Engineer: A glutamate on a helix of the target, a DUF6985 domain-containing protein, faces two loops of our nanobody. Both chains are numbered sequentially.

Target: MKKKNSQNTISYVVEDEGIAVDIILPRFGQQPIPVIYLESFEYNKQMKDAIDFITSHQIELYNIINNEMTTYISQVYNQDGNKALSQISLTKIYILLDEKDEYGLMFAWSGDSEHGIGIKMKNMSIVKIGAAEIAFL

Starting nanobody: QVQLQESGGGLVQSGGSLRLSCAASRNIISKLTVGWYRQAPGNQRELVASITTFGITDYVDSVKGRFTISRDIAENTVYLQMNSLNPEDTAVYYCKGMLLRNFNLTIYWGKGTQVTVSS

Here is the predicted structure of the unmutated complex.
């Protein structure tokens, strides 16, 4: 269900997980990415600021994240991490309640479709990388 | 329908120990990412400890070395062992389960159990 407030053109939906807003991050792909304010059911300034931050820093974020994913895949799966990047797609972003400047990115990877890859960020720093569940912890 | 129920809270003297339990109403603990949260009066709820579906644990700095999260899949229960308790640990403790299926997340909250640490 989409709701549009009278002050802007941002469309959001209320889902079971919380409010979701679709954004396009060209550095990560052409498909819309749902940004979910986990367990929040009203759109607010924290979500807007997080979306603005991610969107405005996507070039640097892309580079930081890809470097970390290649290292992770090489160390954990003993595979060529650079070749694996073409098999990875960003599927969701989580903005975490009560954690200022923290957000999680969830990736699907055909090399491990059961577990995926999750990255927790604080601003431009990687806090943790692991399976998809890292993105919403 | 999954329900989470906390138990094991109570009153304990400073330096004492308690073990909290989070039991699921369905045989599902192996599929949940589980976190223990606490909320003291006037404060926001905060994550204390977590355990992933792979059994990987993490803790907030203030409880590292004192608290241990674990699970018993056969008993369908997650535990929080709390040692060396101090009055600042006084709070309502909540169990949160997170089930990820086909990249869709379902969240379950317990009702909470009170922990009070006297000086």
């Amino acid at each position: 269900m989409k709701k549009k407030n009278s002050q802007n053109t941002i469309s959001y939906v209320v889902e079971d997980e919380g409010i979701a807003v679709d954004i396009i991050l060209p550095r990560f792909g052409q498909q819309p990415i749902p940004v979910i304010y986990l367990e929040s059911f009203e759109y607010n300034k924290q979500m807007k600021d997080a979306i603005d931050f991610i969107t405005s820093h996507q070039i640097e974020l892309y580079n930081i994240i890809n470097n970390e994913m290649t290292t992770y895949i090489s160390q954990v799966y003993n595979q060529d991490g650079n070749k694996a990047l073409s098999q990875i797609s960003l599927t969701k972003i989580y903005i975490l309640l009560d954690e200022k400047d923290e957000y999680g990115l969830m990736f699907a990877w055909s090399g491990d479709s059961e577990h995926g890859i999750g990255i927790k960020m604080k601003n431009m720093s990687i806090v943790k990388i692991g399976a998809a569940e890292i993105a919403f912890l | 329908q999954v329900q989470l129920q906390e138990s094991g809270g109570g009153l304990v003297q400073s330096g004492g120990s308690l073990r909290l339990s989070c039991a699921a109403s369905r045989n599902i603990i192996s599929k949940l990412t589980v976190g223990w949260y606490r909320q003291a009066p006037g404060n926001q709820r905060e994550l204390v400890a977590s355990i992933t579906t792979f059994g990987i644990t993490d803790y907030v700095d203030s409880v590292k070395g004192r608290f241990t999260i674990s699970r018993d899949i056969a008993e369908n229960t997650v535990y929080l062992q709390m040692n060396s308790l101090n009055p600042e640990d006084t709070a309502v403790y909540y169990c949160k389960g997170m089930l990820l299926r086909n990249f869709n997340l379902t969240i379950y909250w317990g009702k909470g159990t009170q922990v009070t640490v006297s000086s």

Analyst: Every structure and outcome here is a model's prediction, untested by experiment. That glutamate is the target's E133.

Engineer: The first round is D58I in the nanobody's CDR2, where D58 forms a salt bridge with the target's K128. What happens?

Analyst: Predicted affinity is essentially unchanged, and the parent sequence stays. I58 finds no steady partner, so the bridge seems dispensable.

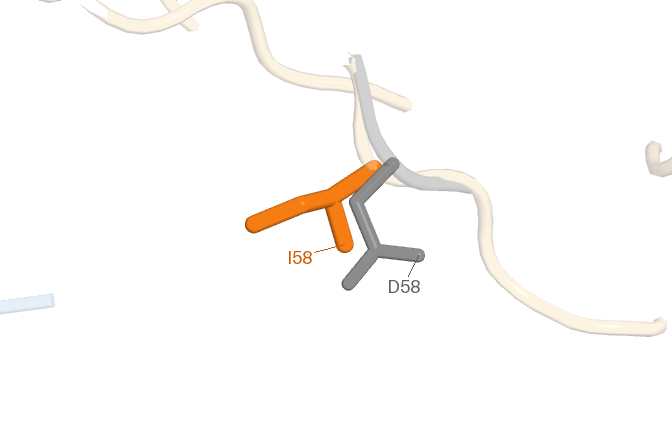
D58I, with no target residue near enough to draw; close-ups show old side chains gray, new ones orange and target residues blue. Dashes in these pictures mark polar contacts in a single prediction; the text counts only contacts that most of the models share.

Engineer: Next come F54L and I56Q in CDR2, with I107H in CDR3. F54 lies against the target's H115 and A131, I56 has no steady contact, and I107 meets L38 and E39.

Analyst: The trio underperforms badly in silico. No reliable pose emerges, and no single replacement can be blamed.

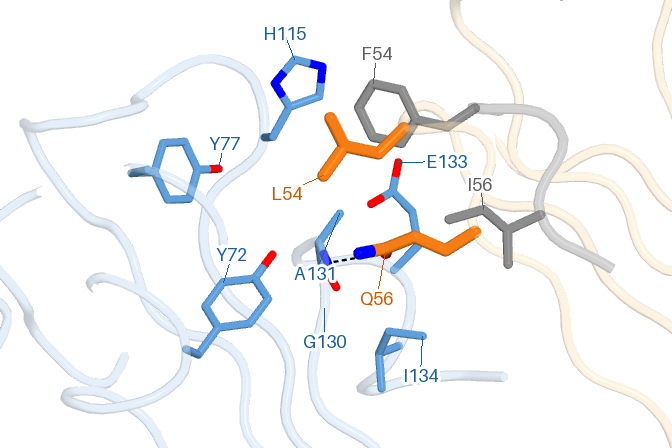
F54L and I56Q near the target's H115, G130 and A131.

Engineer: What about T52H? That CDR2 threonine rests against E133.

Analyst: The modelled interaction gets weaker. Histidine keeps E133 and reaches the target's L137 too, so contacts alone don't explain it.

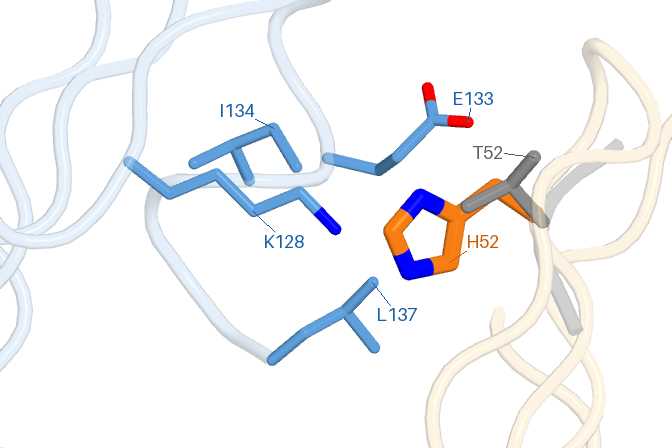
T52H with the target's E133 and L137.

Engineer: Now F54W, F103L and I107V. Besides the contacts at 54 and 107, this involves CDR3's F103, which touches the target's M106 and A108 and hydrogen-bonds to K92 through its backbone.

Analyst: They come out far behind in the prediction, with no dependable pose to show why.

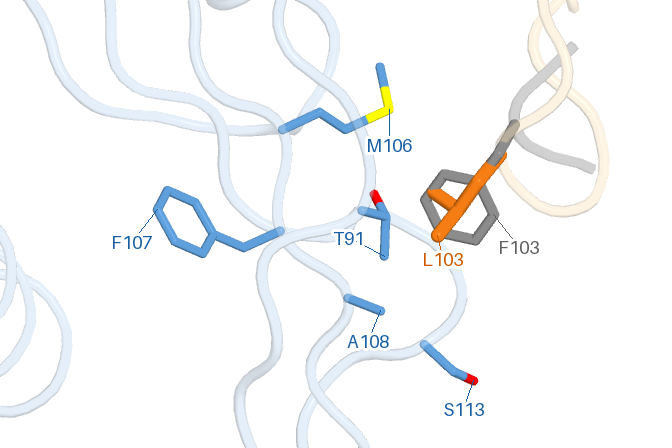
F103L near the target's T91, M106 and A108.

Engineer: And D58W, at the salt bridge to K128?

Analyst: Predicted affinity decreases sharply, and the pose is uncertain. Since isoleucine is tolerated, tryptophan's bulk is a likelier cause than the lost charge.

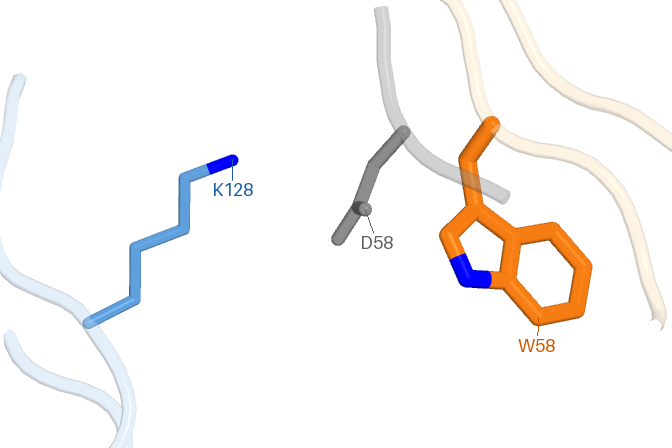
D58W beside the target's K128.

Engineer: Take S50L, F54W and M98V. CDR2's S50 grazes L137, F54 meets H115 and A131, and CDR3's M98 leans on the target's F136.

Analyst: This set is expected to reduce affinity and has no trustworthy pose. Both sets containing F54W falter, though neither isolates it.

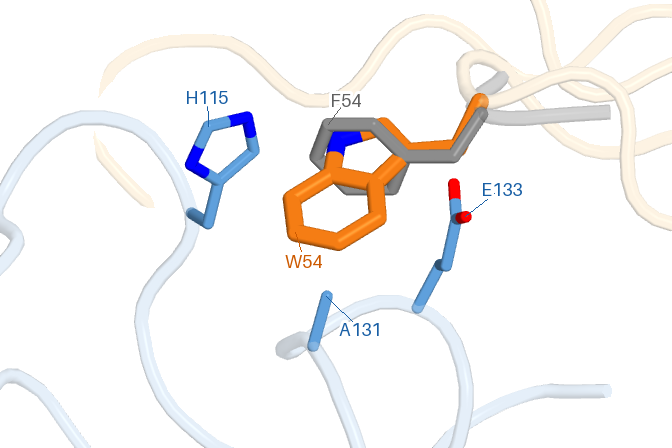
F54W near the target's H115, A131 and E133.

Engineer: How does T33L fare? In CDR1, T33 hydrogen-bonds to E133 and touches L137.

Analyst: It underperforms in silico. The pose is unclear, but a larger, greasy side chain may crowd the glutamate.

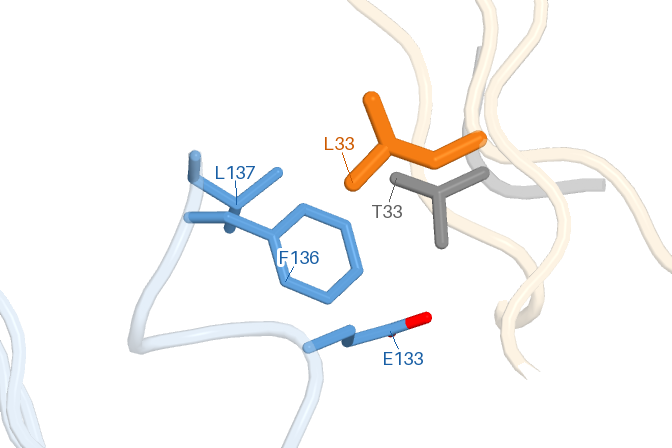
T33L with the target's E133, F136 and L137.

Engineer: Then T53I, in CDR2. T53 sits against E133, hydrogen-bonding through both side chain and backbone.

Analyst: It comes out level in the prediction and isn't kept. Isoleucine only brushes E133, while the nanobody's L105 gains a backbone hydrogen bond to the target's E17, perhaps compensating.

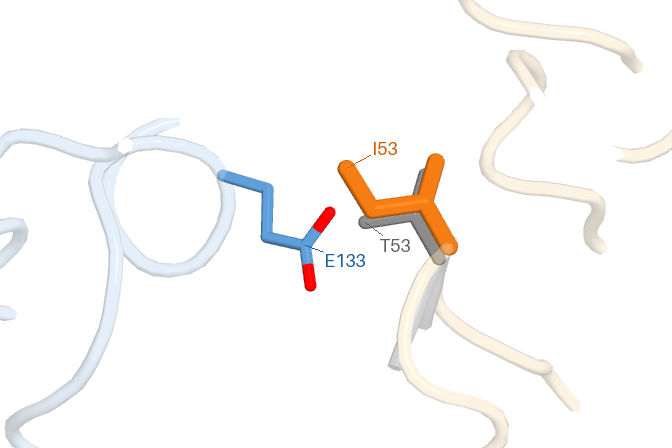
T53I beside the target's E133.

Engineer: Suppose we combine T33A, F54L and I56Q. T33 contacts E133 and L137, F54 contacts H115 and A131, and I56 has no steady partner.

Analyst: Predicted affinity increases greatly, and all three enter the parent sequence. A33 nestles against E133, L54 keeps both partners, and Q56 meets the target's G130 and hydrogen-bonds to A131's backbone. T52 gains I134, though T53 loses its backbone bond. A smaller residue at 33 may let the amide at 56 settle in, but credit is shared. F54L and I56Q fared poorly alongside I107H, so context evidently matters.

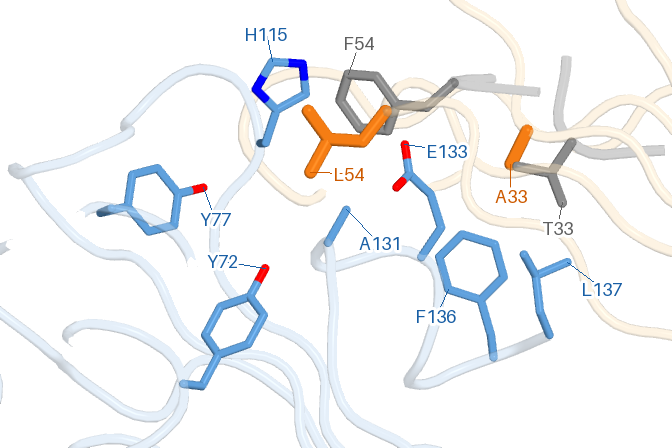
F54L and T33A near the target's H115, A131 and E133.

Engineer: From that parent sequence, consider K96L, F103A and I107T in CDR3. K96 forms a salt bridge with E39, F103 touches K92, M106 and A108, and I107 touches L38 and E39.

Analyst: The modelled interaction gets much weaker. L96 and T107 lack steady contacts, and A103 retains only the backbone bond. Losing a charge pair and nonpolar cover together probably explains it.

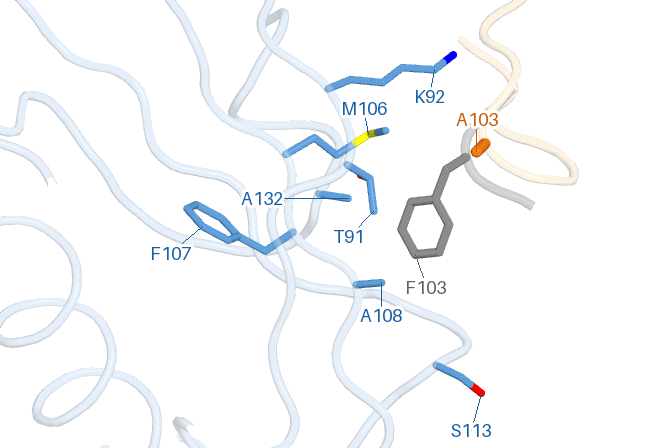
F103A near the target's K92, M106 and A108.

Engineer: What of T53R, L100G and L105K? T53 bonds to E133. In CDR3, L100 covers M106 and F136, and L105 covers E17, Y94 and F136.

Analyst: That is expected to reduce affinity substantially. The pose shifts, and R53 gains a salt bridge to E133 and bonds to the backbone of E114 and H115. G100 and K105 lose their contacts, however, and the polar gains apparently can't repay that.

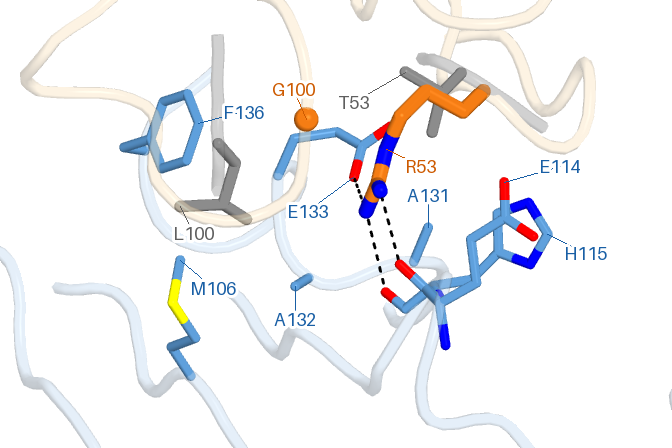
T53R and L100G near the target's M106, H115, E133 and F136.

Engineer: And F103I alone, where the ring touches M106 and A108 and the backbone bonds to K92?

Analyst: It outperforms the parent sequence in silico and is carried forward. I103 keeps the backbone bond and lies against K92 and M106. A compact, branched side chain may fit these strands more snugly.

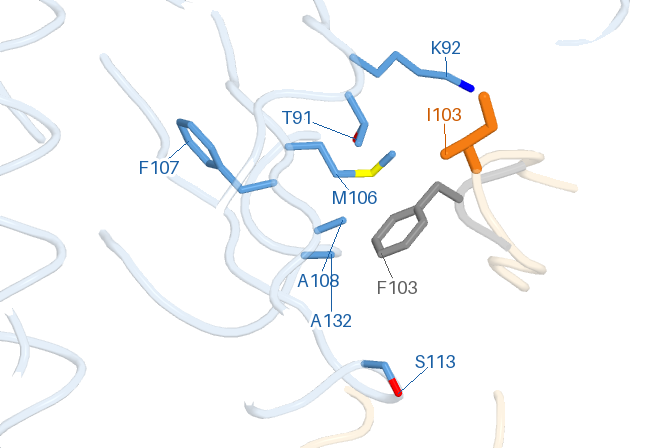
F103I near the target's T91, K92 and M106.

Engineer: Next is L105A, at the leucine spanning E17, Y94 and F136.

Analyst: Predicted affinity decreases steeply. Alanine reaches only F136, probably leaving a gap.

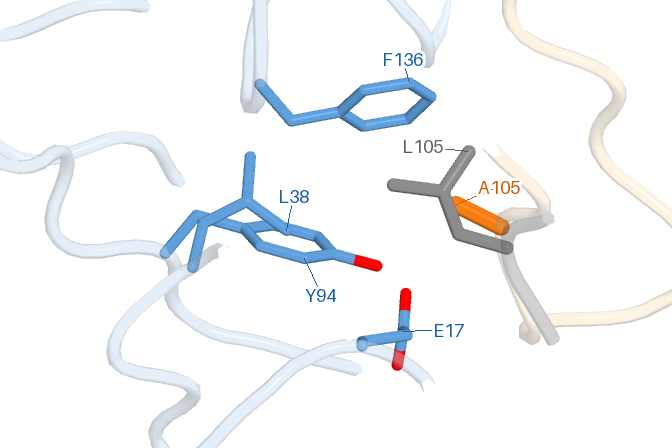
L105A with the target's E17, Y94 and F136.

Engineer: What about T57I, L105A and I107H together? CDR2's T57 has no steady contact, L105 spans that same patch, and I107 meets L38 and E39.

Analyst: They come out ahead in the prediction, and all join the parent sequence. A105 again touches only F136, but H107 hydrogen-bonds to E17 and rests against E17, L38 and F136. Histidine plausibly fills the space leucine vacates. I57 has no steady partner, though its contribution can't be excluded.

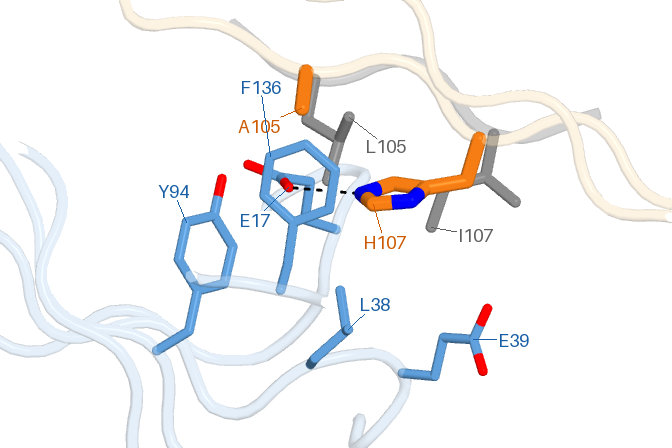
L105A and I107H near the target's E17, L38 and F136.

Engineer: Now L54Q, D58P and L100V. L54 lies against H115 and A131, D58 pairs with K128, and L100 touches M106.

Analyst: These underperform heavily in silico. The nanobody docks differently, with Q54 at the target's D98, V100 at E17, L38 and E39, and P58 without a steady partner. Disturbing both loops may undo the original fit.

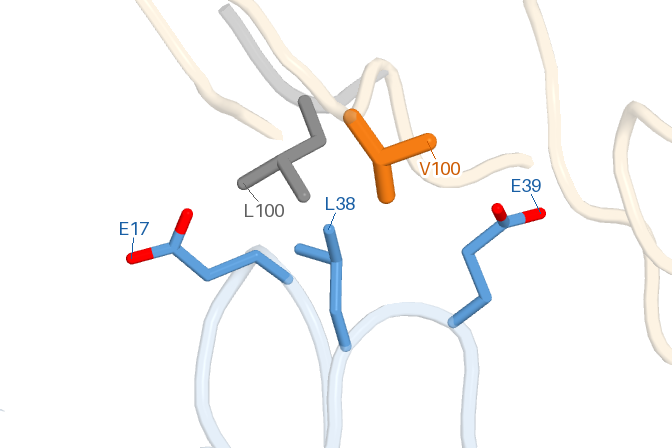
L100V near the target's E17, L38 and E39, with the old binder laid onto the new pose.

Engineer: How about S50Y, D58E and L100H? The old residues contact L137, K128 and M106, respectively.

Analyst: The modelled interaction gets far weaker. Y50 touches I134 and L137, and E58 keeps the bridge, but H100 turns to A132 and I103 also loses M106. Uncovering that methionine may be the cost.

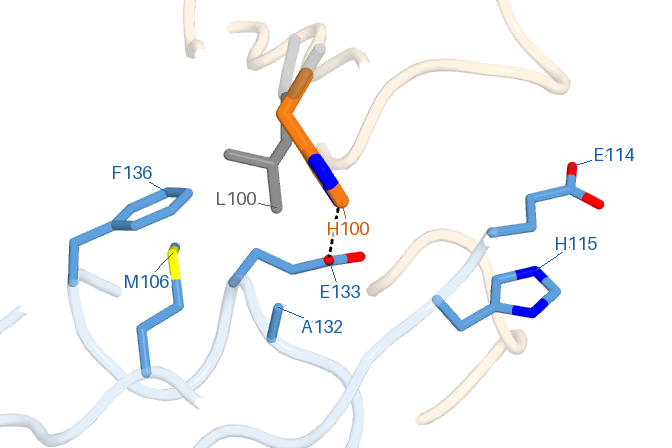
L100H near the target's M106, A132 and F136.

Engineer: Take T53I, L54A and L100I, where the old residues meet E133, H115 with A131, and M106.

Analyst: They finish well behind in the prediction. I53 has just a backbone bond to E133, A54 scarcely reaches H115, and I100 moves to E133 and F136. Q56 loses G130, A131 and a hydrogen bond it has in the parent sequence to the target's Y72. T53I was harmless earlier, so suspicion falls on the other two.

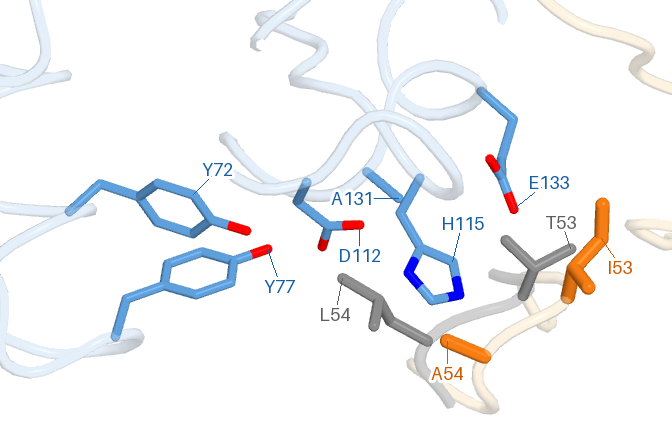
L54A and T53I near the target's H115, A131 and E133.

Engineer: And L54E by itself, against H115 and A131?

Analyst: Predicted affinity decreases markedly. Glutamate keeps both contacts and hydrogen-bonds to H115, but sits near the target's negatively charged D112, while Q56 loses those same partners. Repulsion likely unsettles the loop.

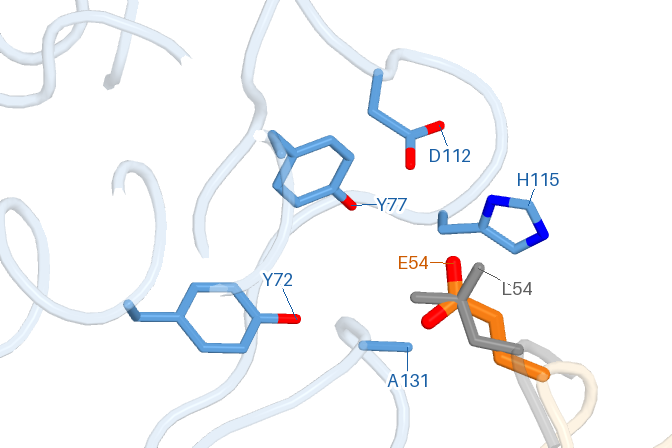
L54E with the target's D112, H115 and A131.

Engineer: Which design is best overall?

Analyst: The one carrying T33A, F54L, I56Q, T57I, F103I, L105A and I107H. It far outperforms the start in silico, with a confidently predicted interface.

Its sequence is: QVQLQESGGGLVQSGGSLRLSCAASRNIISKLAVGWYRQAPGNQRELVASITTLGQIDYVDSVKGRFTISRDIAENTVYLQMNSLNPEDTAVYYCKGMLLRNINATHYWGKGTQVTVSS

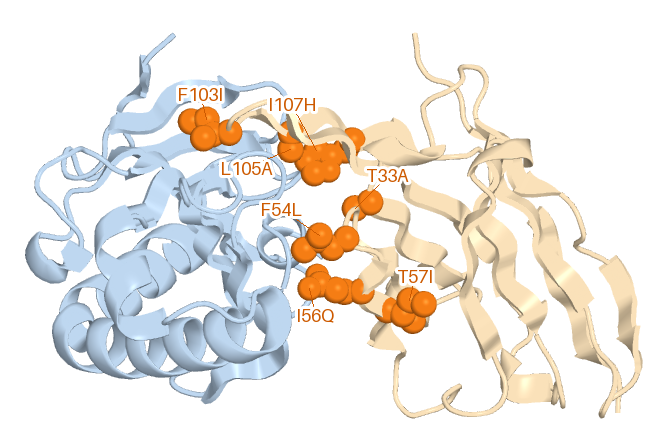
The final complex, with the target pale blue, the binder pale orange and side chains that differ from the start as orange spheres.

Engineer: So what does this target want from a binder?

Analyst: Around the target's E133, the predictions favor small residues: alanine at nanobody position 33 and threonine at 52. They favor leucine at 54 against H115 and A131, and glutamine at 56 bonding to Y72 and A131's backbone.

In CDR3, they favor nonpolar M98, L100 and I103 over the target's F136, L137 and M106. H107 bonds to the target's E17, while K96 and framework W109 engage its E39. The salt bridge from 58 appears optional.

They disfavor bulkier residues at 33 and 52, tryptophan at 58, negative charge at 54, and shrinking 105 without a neighbor to fill the gap.